User: An arginine juts from a helix of the plasmid stabilization system protein of Leptonema illini, meeting both CDR3 loops of a designed antibody Fv. What surrounds it?

Target: MKRYKFGEHARQELILTTKGYRAISASLSRRFVKEFQATLSTIRQFPEIGVQSYGGAQKFHLDVFKYTIVYIVLDDIVHIVAVAPQRKKPGYWKDRLRNIHQ

Starting design: VH: QVQLVQSGAEVKKPGASVKVSCKASGYTLTDFDMHWVRQAPGQGLEWMGETALFIDLITYNEKFKGKATMTRDTSTSTAYMELSSLRSEDTAVYYCTIGDKSGVPLAYWGQGTLVTVSS VL: DIVMTQTPLSLSVTPGQPASISCRSSQSLLDSNGNSYLEWYLQKPGQSPKLLIYKASNRASGVPDRFSGSGSGTDFTLKISRVEAEDVGVYYCFQGLQLPFTFGQGTKLEIK

Co-folded model of the target and the binder:
């Protein structure tokens, strides 16, 4: 299973989404975080499973919650670029790739 | 098997601080949320707050904001709760507790740490 | 905050007799999946609380079948079909639906 790192924007997106679900109920927030962790675990075991996207990034959807993990594999590390709501403008995260390639 | 082992009892003077530790074994610490619960002598249980350990997101019960500080060290699988500016009414047993895969938030409990604040 | 109200606060039971403890929440504990996020704990003298019942009616692993939970929404009941000496302690209901999480006041069960 490959190691992983959150980009700063992706980490903030995960935190804000989690807080958003907490405002509805703590149980809903727990369910979201569990599904996110399970999806990330799948990516770490099978890094090529995602759909190819801009700049060598890949996308993989959560099952129940309408979010997508955008990631790129560099130096055997899964870098999480975005925790993207599916309704958000495609590719809004593209500029974040400069910070990861540094 | 999930096990939570807490640091030993503490006796403190008013105005001091105390840091209670909770070491987890038998699971990956970041898979679950860590909670702290207090019980004053002869009293009921009070939820103090939660750390969502995966993203290190802390939510305090408003009653304990400014009194309690929750931290963690993932390299040693240990969570901490620090109580500041101790007063006699802070005398209590403090429990760490953690969720399970069924979605129960307080499934497994530490043995408790008695903190006594006396002059 | 969701207020959890237990009745009675104290209960004295002859061994072998049934016991019943009520818990009422100030707001519904149902989530969108139809689960009631209500737990029951037993704290035996000198011990940490232990989970008895989760999601209103499910027994935790290792809990004897003489313990049962029922109810939904705002009204919940813990029943012990035949009280034994090892059942002494304080019983708490707890809601895990909304922050801050809250406990009932506790019900002390004694053997007479």
């Amino acid at each position: 299973m490959k190691r992983y790192k959150f980009g700063e924007h992706a980490r903030q997106e995960l935190i804000l989404t989690t807080k958003g679900y907490r405002a509805i109920s703590a149980s809903l927030s727990r369910r979201f975080v569990k599904e996110f962790q399970a999806t990330l675990s799948t990516i770490r075991q099978f890094p090529e499973i995602g759909v190819q996207s801009y700049g060598g990034a890949q996308k993989f959807h959560l099952d129940v919650f309408k979010y997508t993990i955008v990631y790129i594999v560099l130096d055997d590390i899964v870098h999480i670029v975005a925790v993207a709501p599916q309704r958000k403008k495609p590719g809004y995260w593209k500029d974040r790739l400069r910070n990861i390639h540094q | 098997q999930v096990q939570l082992v807490q640091s030993g009892a503490e006796v403190k003077k008013p105005g001091a601080s105390v840091k209670v530790s909770c070491k987890a074994s038998g699971y990956t610490l970041t898979d679950f949320d860590m909670h702290w619960v207090r019980q004053a002598p002869g009293q009921g249980l009070e939820w103090m707050g939660e750390t969502a350990l995966f993203i290190d997101l802390i939510t305090y019960n408003e009653k304990f904001k400014g009194k309690a500080t929750m931290t963690r060290d993932t390299s040693t699988s240990t969570a901490y709760m620090e109580l500041s500016s101790l007063r006699s009414e802070d005398t209590a047993v403090y429990y760490c507790t953690i969720g399970d895969k069924s979605g129960v938030p307080l499934a497994y409990w530490g043995q408790g740490t008695l903190v006594t604040v006396s002059s | 905050d969701i207020v959890m109200t237990q009745t009675p606060l104290s209960l004295s039971v002859t061994p072998g007799q049934p016991a019943s403890i009520s818990c009422r929440s100030s707001q519904s504990l149902l989530d969108s999946n139809g689960n009631s996020y209500l737990e029951w704990y037993l704290q035996k003298p000198g011990q940490s609380p232990k989970l008895l019942i989760y999601k209103a009616s499910n027994r935790a692993s290792g809990v004897p079948d003489r313990f049962s939970g029922s109810g939904s929404g705002t009204d919940f009941t813990l029943k012990i079909s035949r009280v034994e000496a090892e059942d002494v302690g304080v019983y708490y209901c707890f809601q895990g639906l909304q922050l801050p999480f809250t406990f009932g006041q506790g019900t002390k069960l004694e053997i007479k």

Expert: That is Arg30, on a helical face with Arg22, Arg31 and a hydrophobic patch around Phe6, Leu14 and Phe36. Binder residues carry VH or VL, the rest are the target's, and numbering runs sequentially along each chain. Nothing here is measured; every structure and outcome is a computed prediction.

User: VH Phe54 in CDR-H2 rests on that patch, Gln37 and Leu40; VL Leu99 in CDR-L3 touches Arg22 and Ala26. Evaluate VH F54L with VL L99W against the start.

Expert: It probably underperforms, so the start remains the current lead. VH Leu54 keeps only Phe36 and Gln37, while VL Trp99 retains both partners. Poorer filling of the patch is a likely cause, though neither swap is isolated.

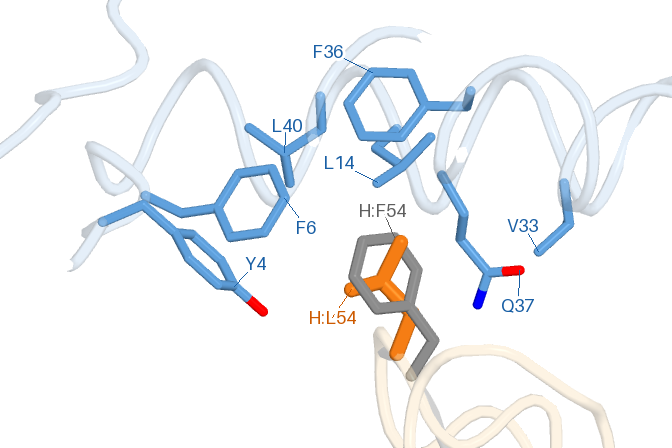
VH F54L beside target Phe6, Leu14, Phe36 and Gln37, with the old side chain gray, the new orange and target residues blue. Here and below, any dashes link polar atoms that lie close in one sampled model; the text follows the consensus of the predictions, so the two can differ.

User: VH Asp31 grazes Gln37, and VH Leu57 lies against Lys19 and Arg22. Is VH D31R/L57G worth pursuing for binding?

Expert: No, it is predicted to bind far worse, with no reliable placement. Glycine removes a packing side chain, and arginine adds positive charge against a basic face; either could hurt.

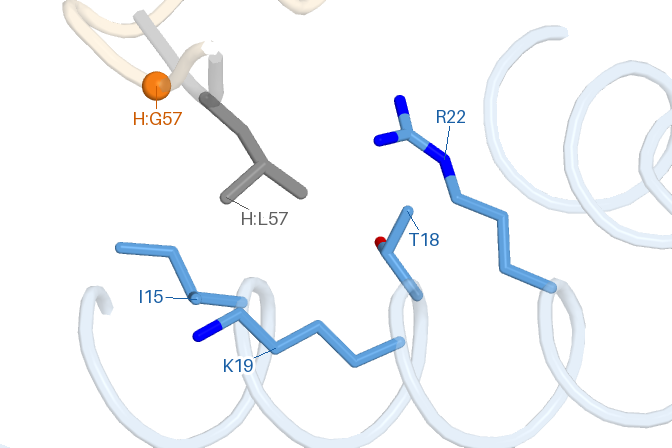
VH L57G overlaid on the earlier pose, near target Lys19 and Arg22.

User: In what direction, if any, would VH L57F alone, at that same contact, move binding?

Expert: Sharply downward, by prediction. No trustworthy pose emerges, but the rigid ring may fit poorly against the helix bearing Lys19 and Arg22.

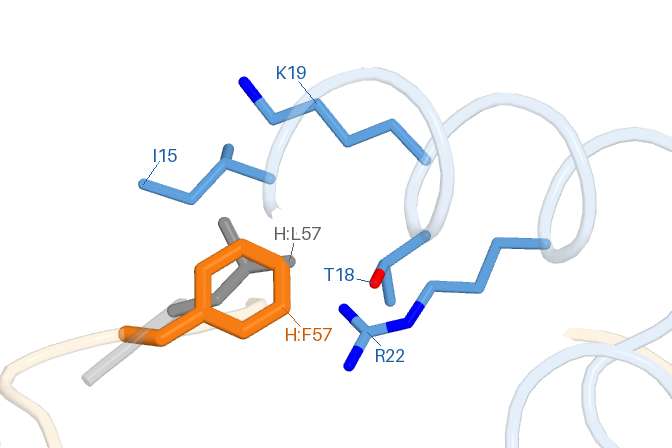
VH L57F overlaid on the earlier pose, near target Thr18, Lys19 and Arg22.

User: VH Ile55 touches Leu14, Ile15 and Thr18, VH Leu57 meets Lys19 and Arg22, and VL Asp31 pairs with Arg31. How does VH I55L/L57E with VL D31S change affinity?

Expert: It probably lowers it greatly, and the modelled arrangement is uncertain. Losing a salt bridge while disturbing two packing residues could explain that.

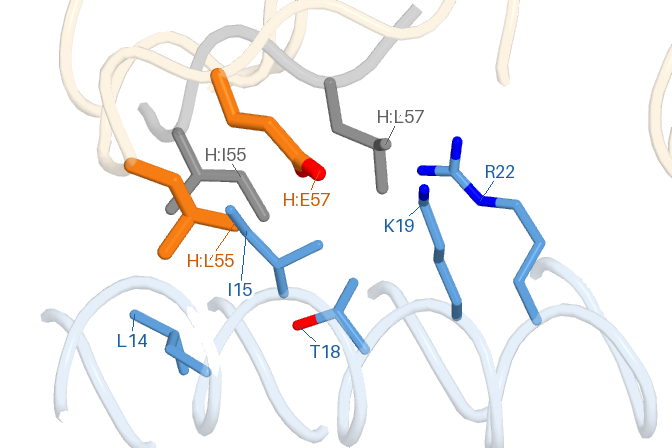
VH I55L/L57E beside target Leu14, Ile15, Thr18, Lys19 and Arg22.

User: VH Phe32 has no stable contact; VH Glu50 forms a salt bridge with Arg22. Is it correct that VH F32I/E50L outperforms the current lead?

Expert: No, it is predicted to underperform badly and finds no convincing pose. Leucine cannot pair with Arg22, a plausible cost, although the lost ring may matter too.

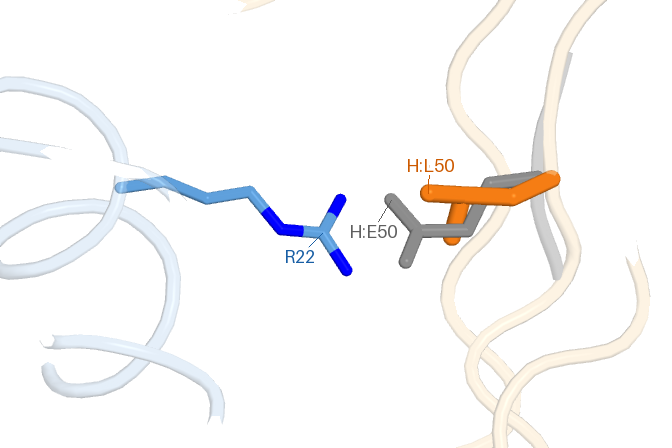
VH E50L overlaid on the earlier pose, near target Arg22.

User: VL Asn33 brushes Arg31, and the VL Gly96 backbone hydrogen-bonds to Arg30. Evaluate VL N33Q/G96A against the current lead.

Expert: It probably underperforms by a wide margin. The predicted complex is too uncertain for contacts to explain why such small additions cost so much.

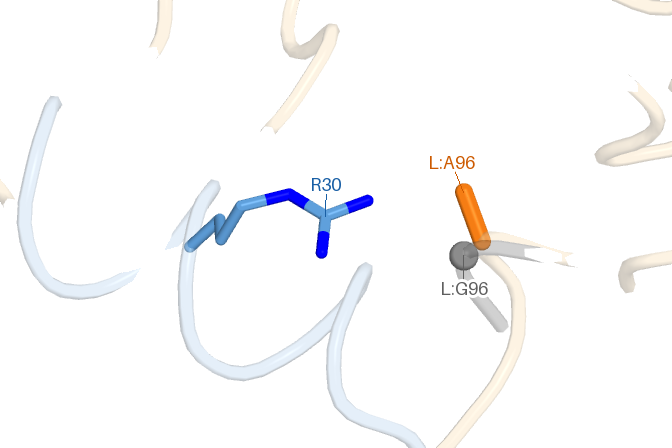
VL G96A overlaid on the earlier pose, near target Arg30.

User: VH Phe54 covers the patch, VH Ser102 lacks a steady partner, and VL Gly96 bonds to Arg30. Is VH F54L/S102G with VL G96D worth pursuing?

Expert: No, its expected binding is far worse, without a dependable pose. Reduced hydrophobic packing may contribute, but the three swaps cannot be separated here.

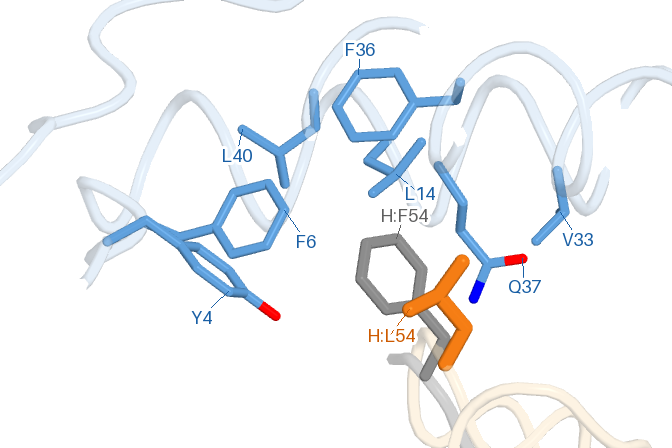
VH F54L overlaid on the earlier pose, near target Phe6, Leu14 and Phe36.

User: VH Gly103 in CDR-H3 hydrogen-bonds to Arg30 through its backbone. Which way, if any, would VH G103D move binding?

Expert: Upward in the prediction, making this mutant the current lead. VH Asp103 lies against Arg30 and forms a salt bridge with it. Elsewhere, VL Ser32 gains a hydrogen bond to Arg31, and VH Ile55 trades Ile15 for a backbone bond to Arg11. Charge pairing may help, as may replacing a flexible glycine.

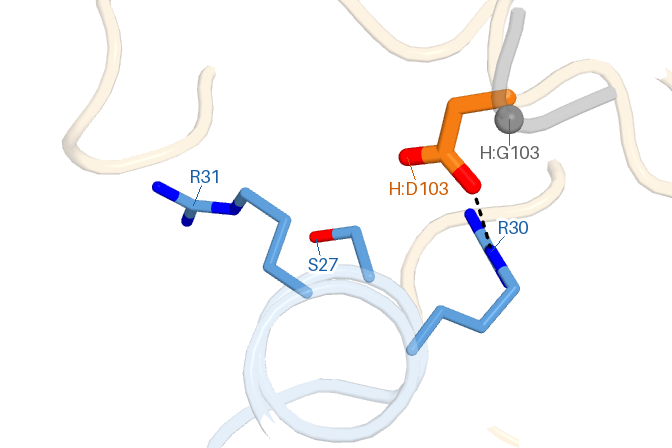
VH G103D beside target Ser27, Arg30 and Arg31.

User: VH Phe54 now touches Phe6, Val33, Phe36, Gln37 and Leu40; VL Gly96 still bonds to Arg30. How does VH F54L with VL G96D change affinity?

Expert: It lowers predicted affinity. VL Asp96 adds a salt bridge to Arg30, but VH Leu54 again reaches only Phe36 and Gln37, and the recent bonds to Arg11 and Arg31 disappear. The extra charge pair apparently cannot repay those losses.

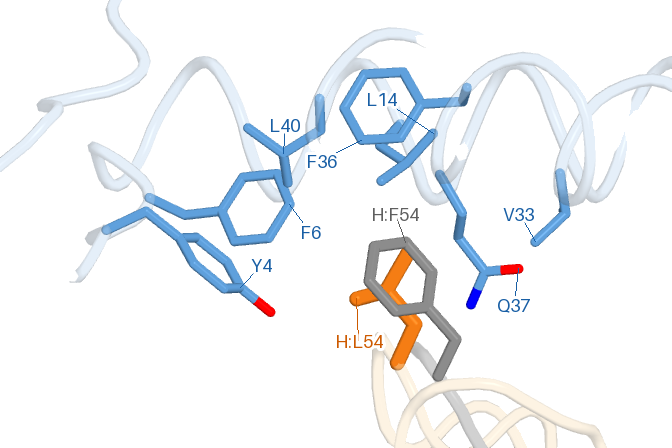
VH F54L beside target Phe6, Val33, Phe36, Gln37 and Leu40.

User: VL Asn33 leans on Arg31, VL Gly96 bonds to Arg30, and VL Leu99 touches Arg22 and Ala26. Is it correct that VL N33D/G96S/L99D outperforms the current lead?

Expert: Yes, it is predicted to, and all three swaps carry forward. VL Asp33 forms a salt bridge with Arg31, VL Asp99 forms one with Arg22, and VL Ser96 adds a hydrogen bond to Arg30. Matching these arginines with polar partners plausibly outweighs the hydrogen bonds lost by VH Thr30 and VH Thr59, though no swap earns individual credit.

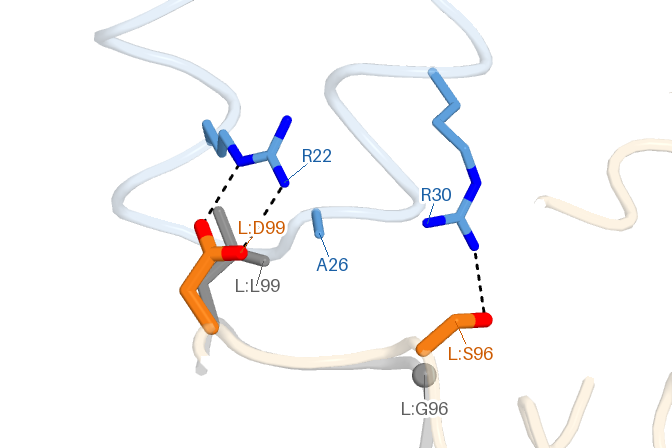
VL G96S/L99D beside target Arg22, Ala26 and Arg30.

User: VH Leu57 now sits against Thr18 and Lys19, and VH Pro105 against Arg30. Evaluate VH L57K/P105L.

Expert: It probably matches the current lead and is not kept. VH Lys57 only skims Lys19, VH Leu105 retains Arg30, and VL Leu97 gains a backbone bond to Ser27. Flexible lysine may be accommodated where a ring is not.

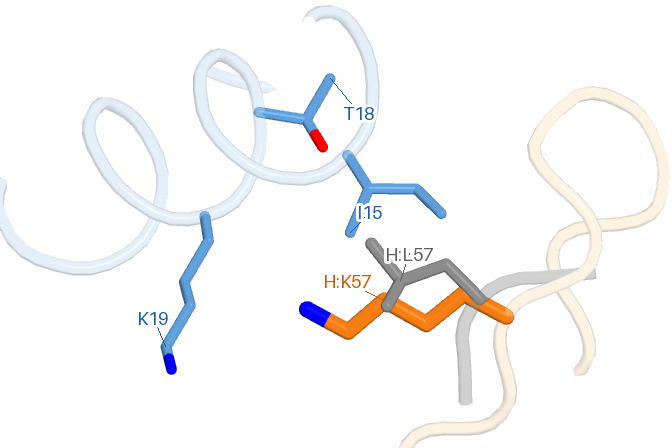
VH L57K beside target Ile15, Thr18 and Lys19.

User: VH Thr30 in CDR-H1 now scarcely reaches Gln37. Is VH T30H worth pursuing?

Expert: Not for binding, which is predicted to stay about the same, so threonine remains. Histidine only brushes Tyr4 and Gln37, suggesting a peripheral position.

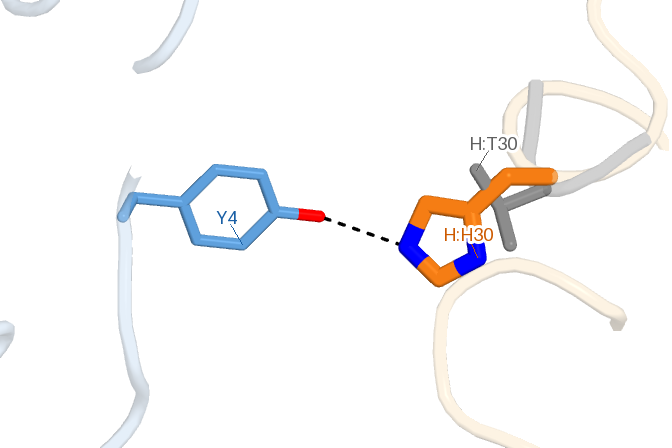
VH T30H beside target Tyr4.

User: VH Asp56 grazes Arg11, VH Asp103 pairs with Arg30, and VL Tyr37 touches Ser27 and hydrogen-bonds to Arg31. Which way, if any, would VH D56A/D103G with VL Y37M move binding?

Expert: Downward, as modelled. VH Ala56 has no lasting contact, VH Gly103 hardly reaches Arg30, and VL Met37 keeps only Ser27. A looser hold on Arg30 and Arg31 is a likely reason, alongside lost packing on Leu14 and Ile15.

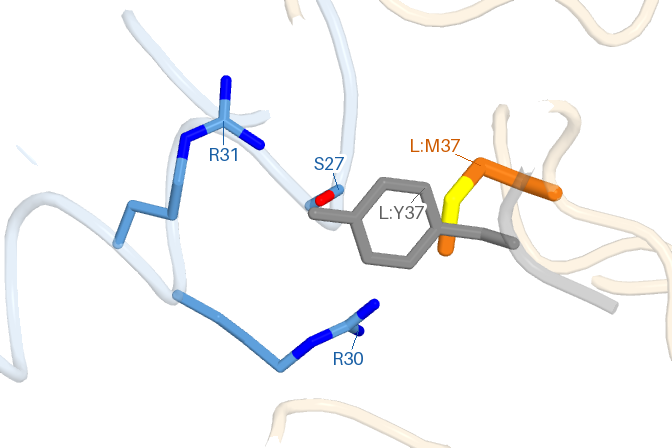
VL Y37M beside target Ser27, Arg30 and Arg31.

User: VH Ser102 skims Lys34, next to the bridge from VH Asp103 to Arg30. How does VH S102G/D103T change affinity?

Expert: Predicted affinity is about unchanged, and the current lead stands. The bridge disappears, leaving only glancing contacts from these positions to Arg30 and Lys34. The contacts do not explain this tolerance, but the bridge seems dispensable in this mutant.

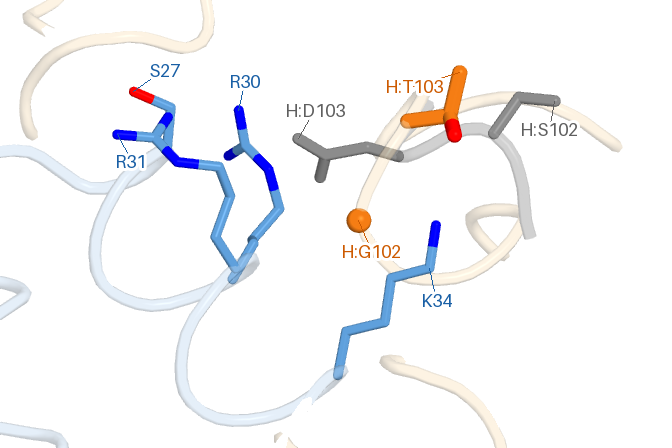
VH S102G/D103T beside target Arg30 and Lys34.

User: VH Thr28 has no steady partner, while VH Asp103 pairs with Arg30 and VL Asp99 with Arg22. Is it correct that VH T28N/D103G with VL D99L outperforms the current lead?

Expert: No, it is expected to underperform. VH Asn28 stays unengaged, and the two reversions restore their original contacts at the cost of both salt bridges. VL Ser96 also loses its side-chain bond to Arg30. Together, those losses probably explain the drop.

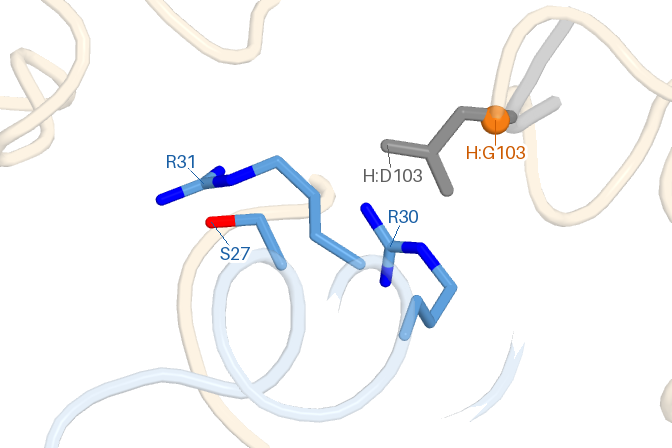
VH D103G beside target Ser27, Arg30 and Arg31.

User: VH Lys101 makes a backbone hydrogen bond to Lys34. Evaluate VH K101Y.

Expert: It probably matches the current lead and is not adopted. Tyrosine keeps the same bond, which presumably depends little on the side chain.

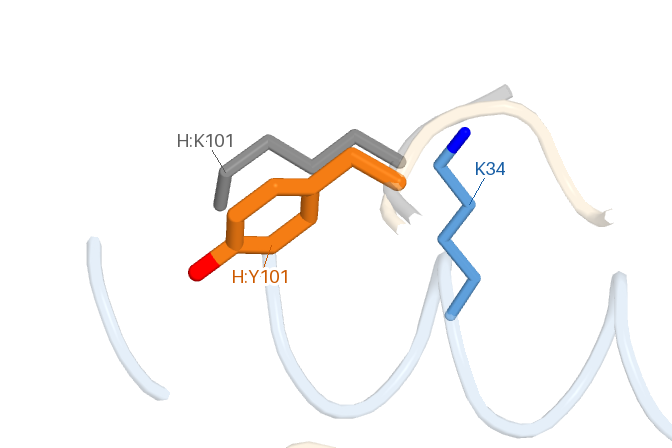
VH K101Y beside target Lys34.

User: VH Ala52 makes no stable contact, and VL Phe101 rests on Ala26. Is VH A52L with VL F101L worth pursuing?

Expert: Yes, it is predicted to bind better and becomes the current lead. VH Leu52 and VH Phe54 both gain contact with Val33, and VH Leu57 with Ile15, while VL Leu101 only brushes Ala26 and Arg30. VL Leu97 adds a backbone bond to Ser27, though VL Ser32 releases Arg31. Broader hydrophobic packing may be responsible, but neither swap is tested alone.

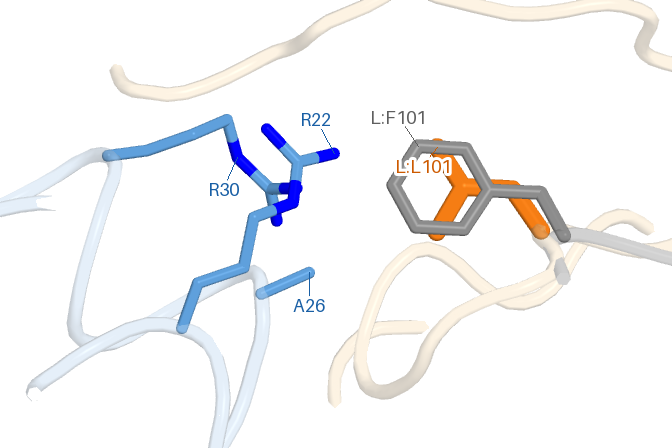
VL F101L beside target Arg22, Ala26 and Arg30.

User: Which design is best overall?

Expert: The one carrying VH A52L/G103D and VL N33D/G96S/L99D/F101L. It is predicted to bind far better than the start, with a confidently modelled interface.

Final design: VH: QVQLVQSGAEVKKPGASVKVSCKASGYTLTDFDMHWVRQAPGQGLEWMGETLLFIDLITYNEKFKGKATMTRDTSTSTAYMELSSLRSEDTAVYYCTIGDKSDVPLAYWGQGTLVTVSS VL: DIVMTQTPLSLSVTPGQPASISCRSSQSLLDSDGNSYLEWYLQKPGQSPKLLIYKASNRASGVPDRFSGSGSGTDFTLKISRVEAEDVGVYYCFQSLQDPLTFGQGTKLEIK

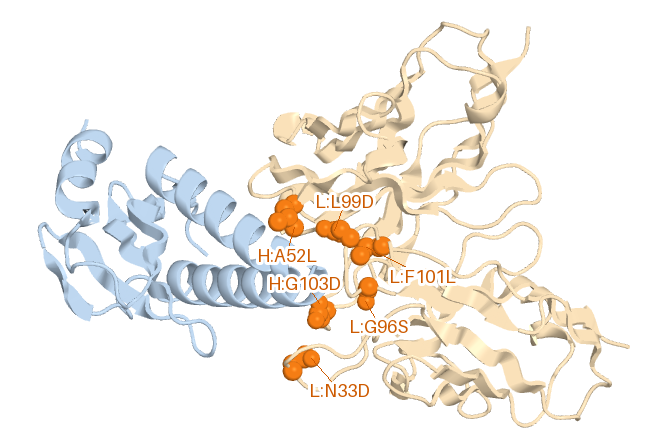
The final complex, with the target pale blue, the binder pale orange and side chains that differ from the start as orange spheres.

User: What does this target want from a binder?

Expert: The predictions favor hydrophobic CDR-H2 residues over the patch: a ring at VH Phe54, supported by aliphatic VH Leu52, VH Ile55 and VH Leu57. They also favor acidic or hydrogen-bonding partners for the basic residues: VH Glu50 and VL Asp99 for Arg22; VH Asp103 and VL Ser96 for Arg30; VL Asp31, VL Asp33 and VL Tyr37 for Arg31; and VH Asp33 for Lys34. VL Leu97 holds Ala26 and Ser27 through its backbone.

They disfavor phenylalanine at VH 57 and glycine at VH 103, although threonine is tolerated at the latter alongside VH S102G. Mutants that shrink VH Phe54 or remove acids facing Arg22 or Arg31 also fare worse, but always carry other swaps, so those warnings are less certain.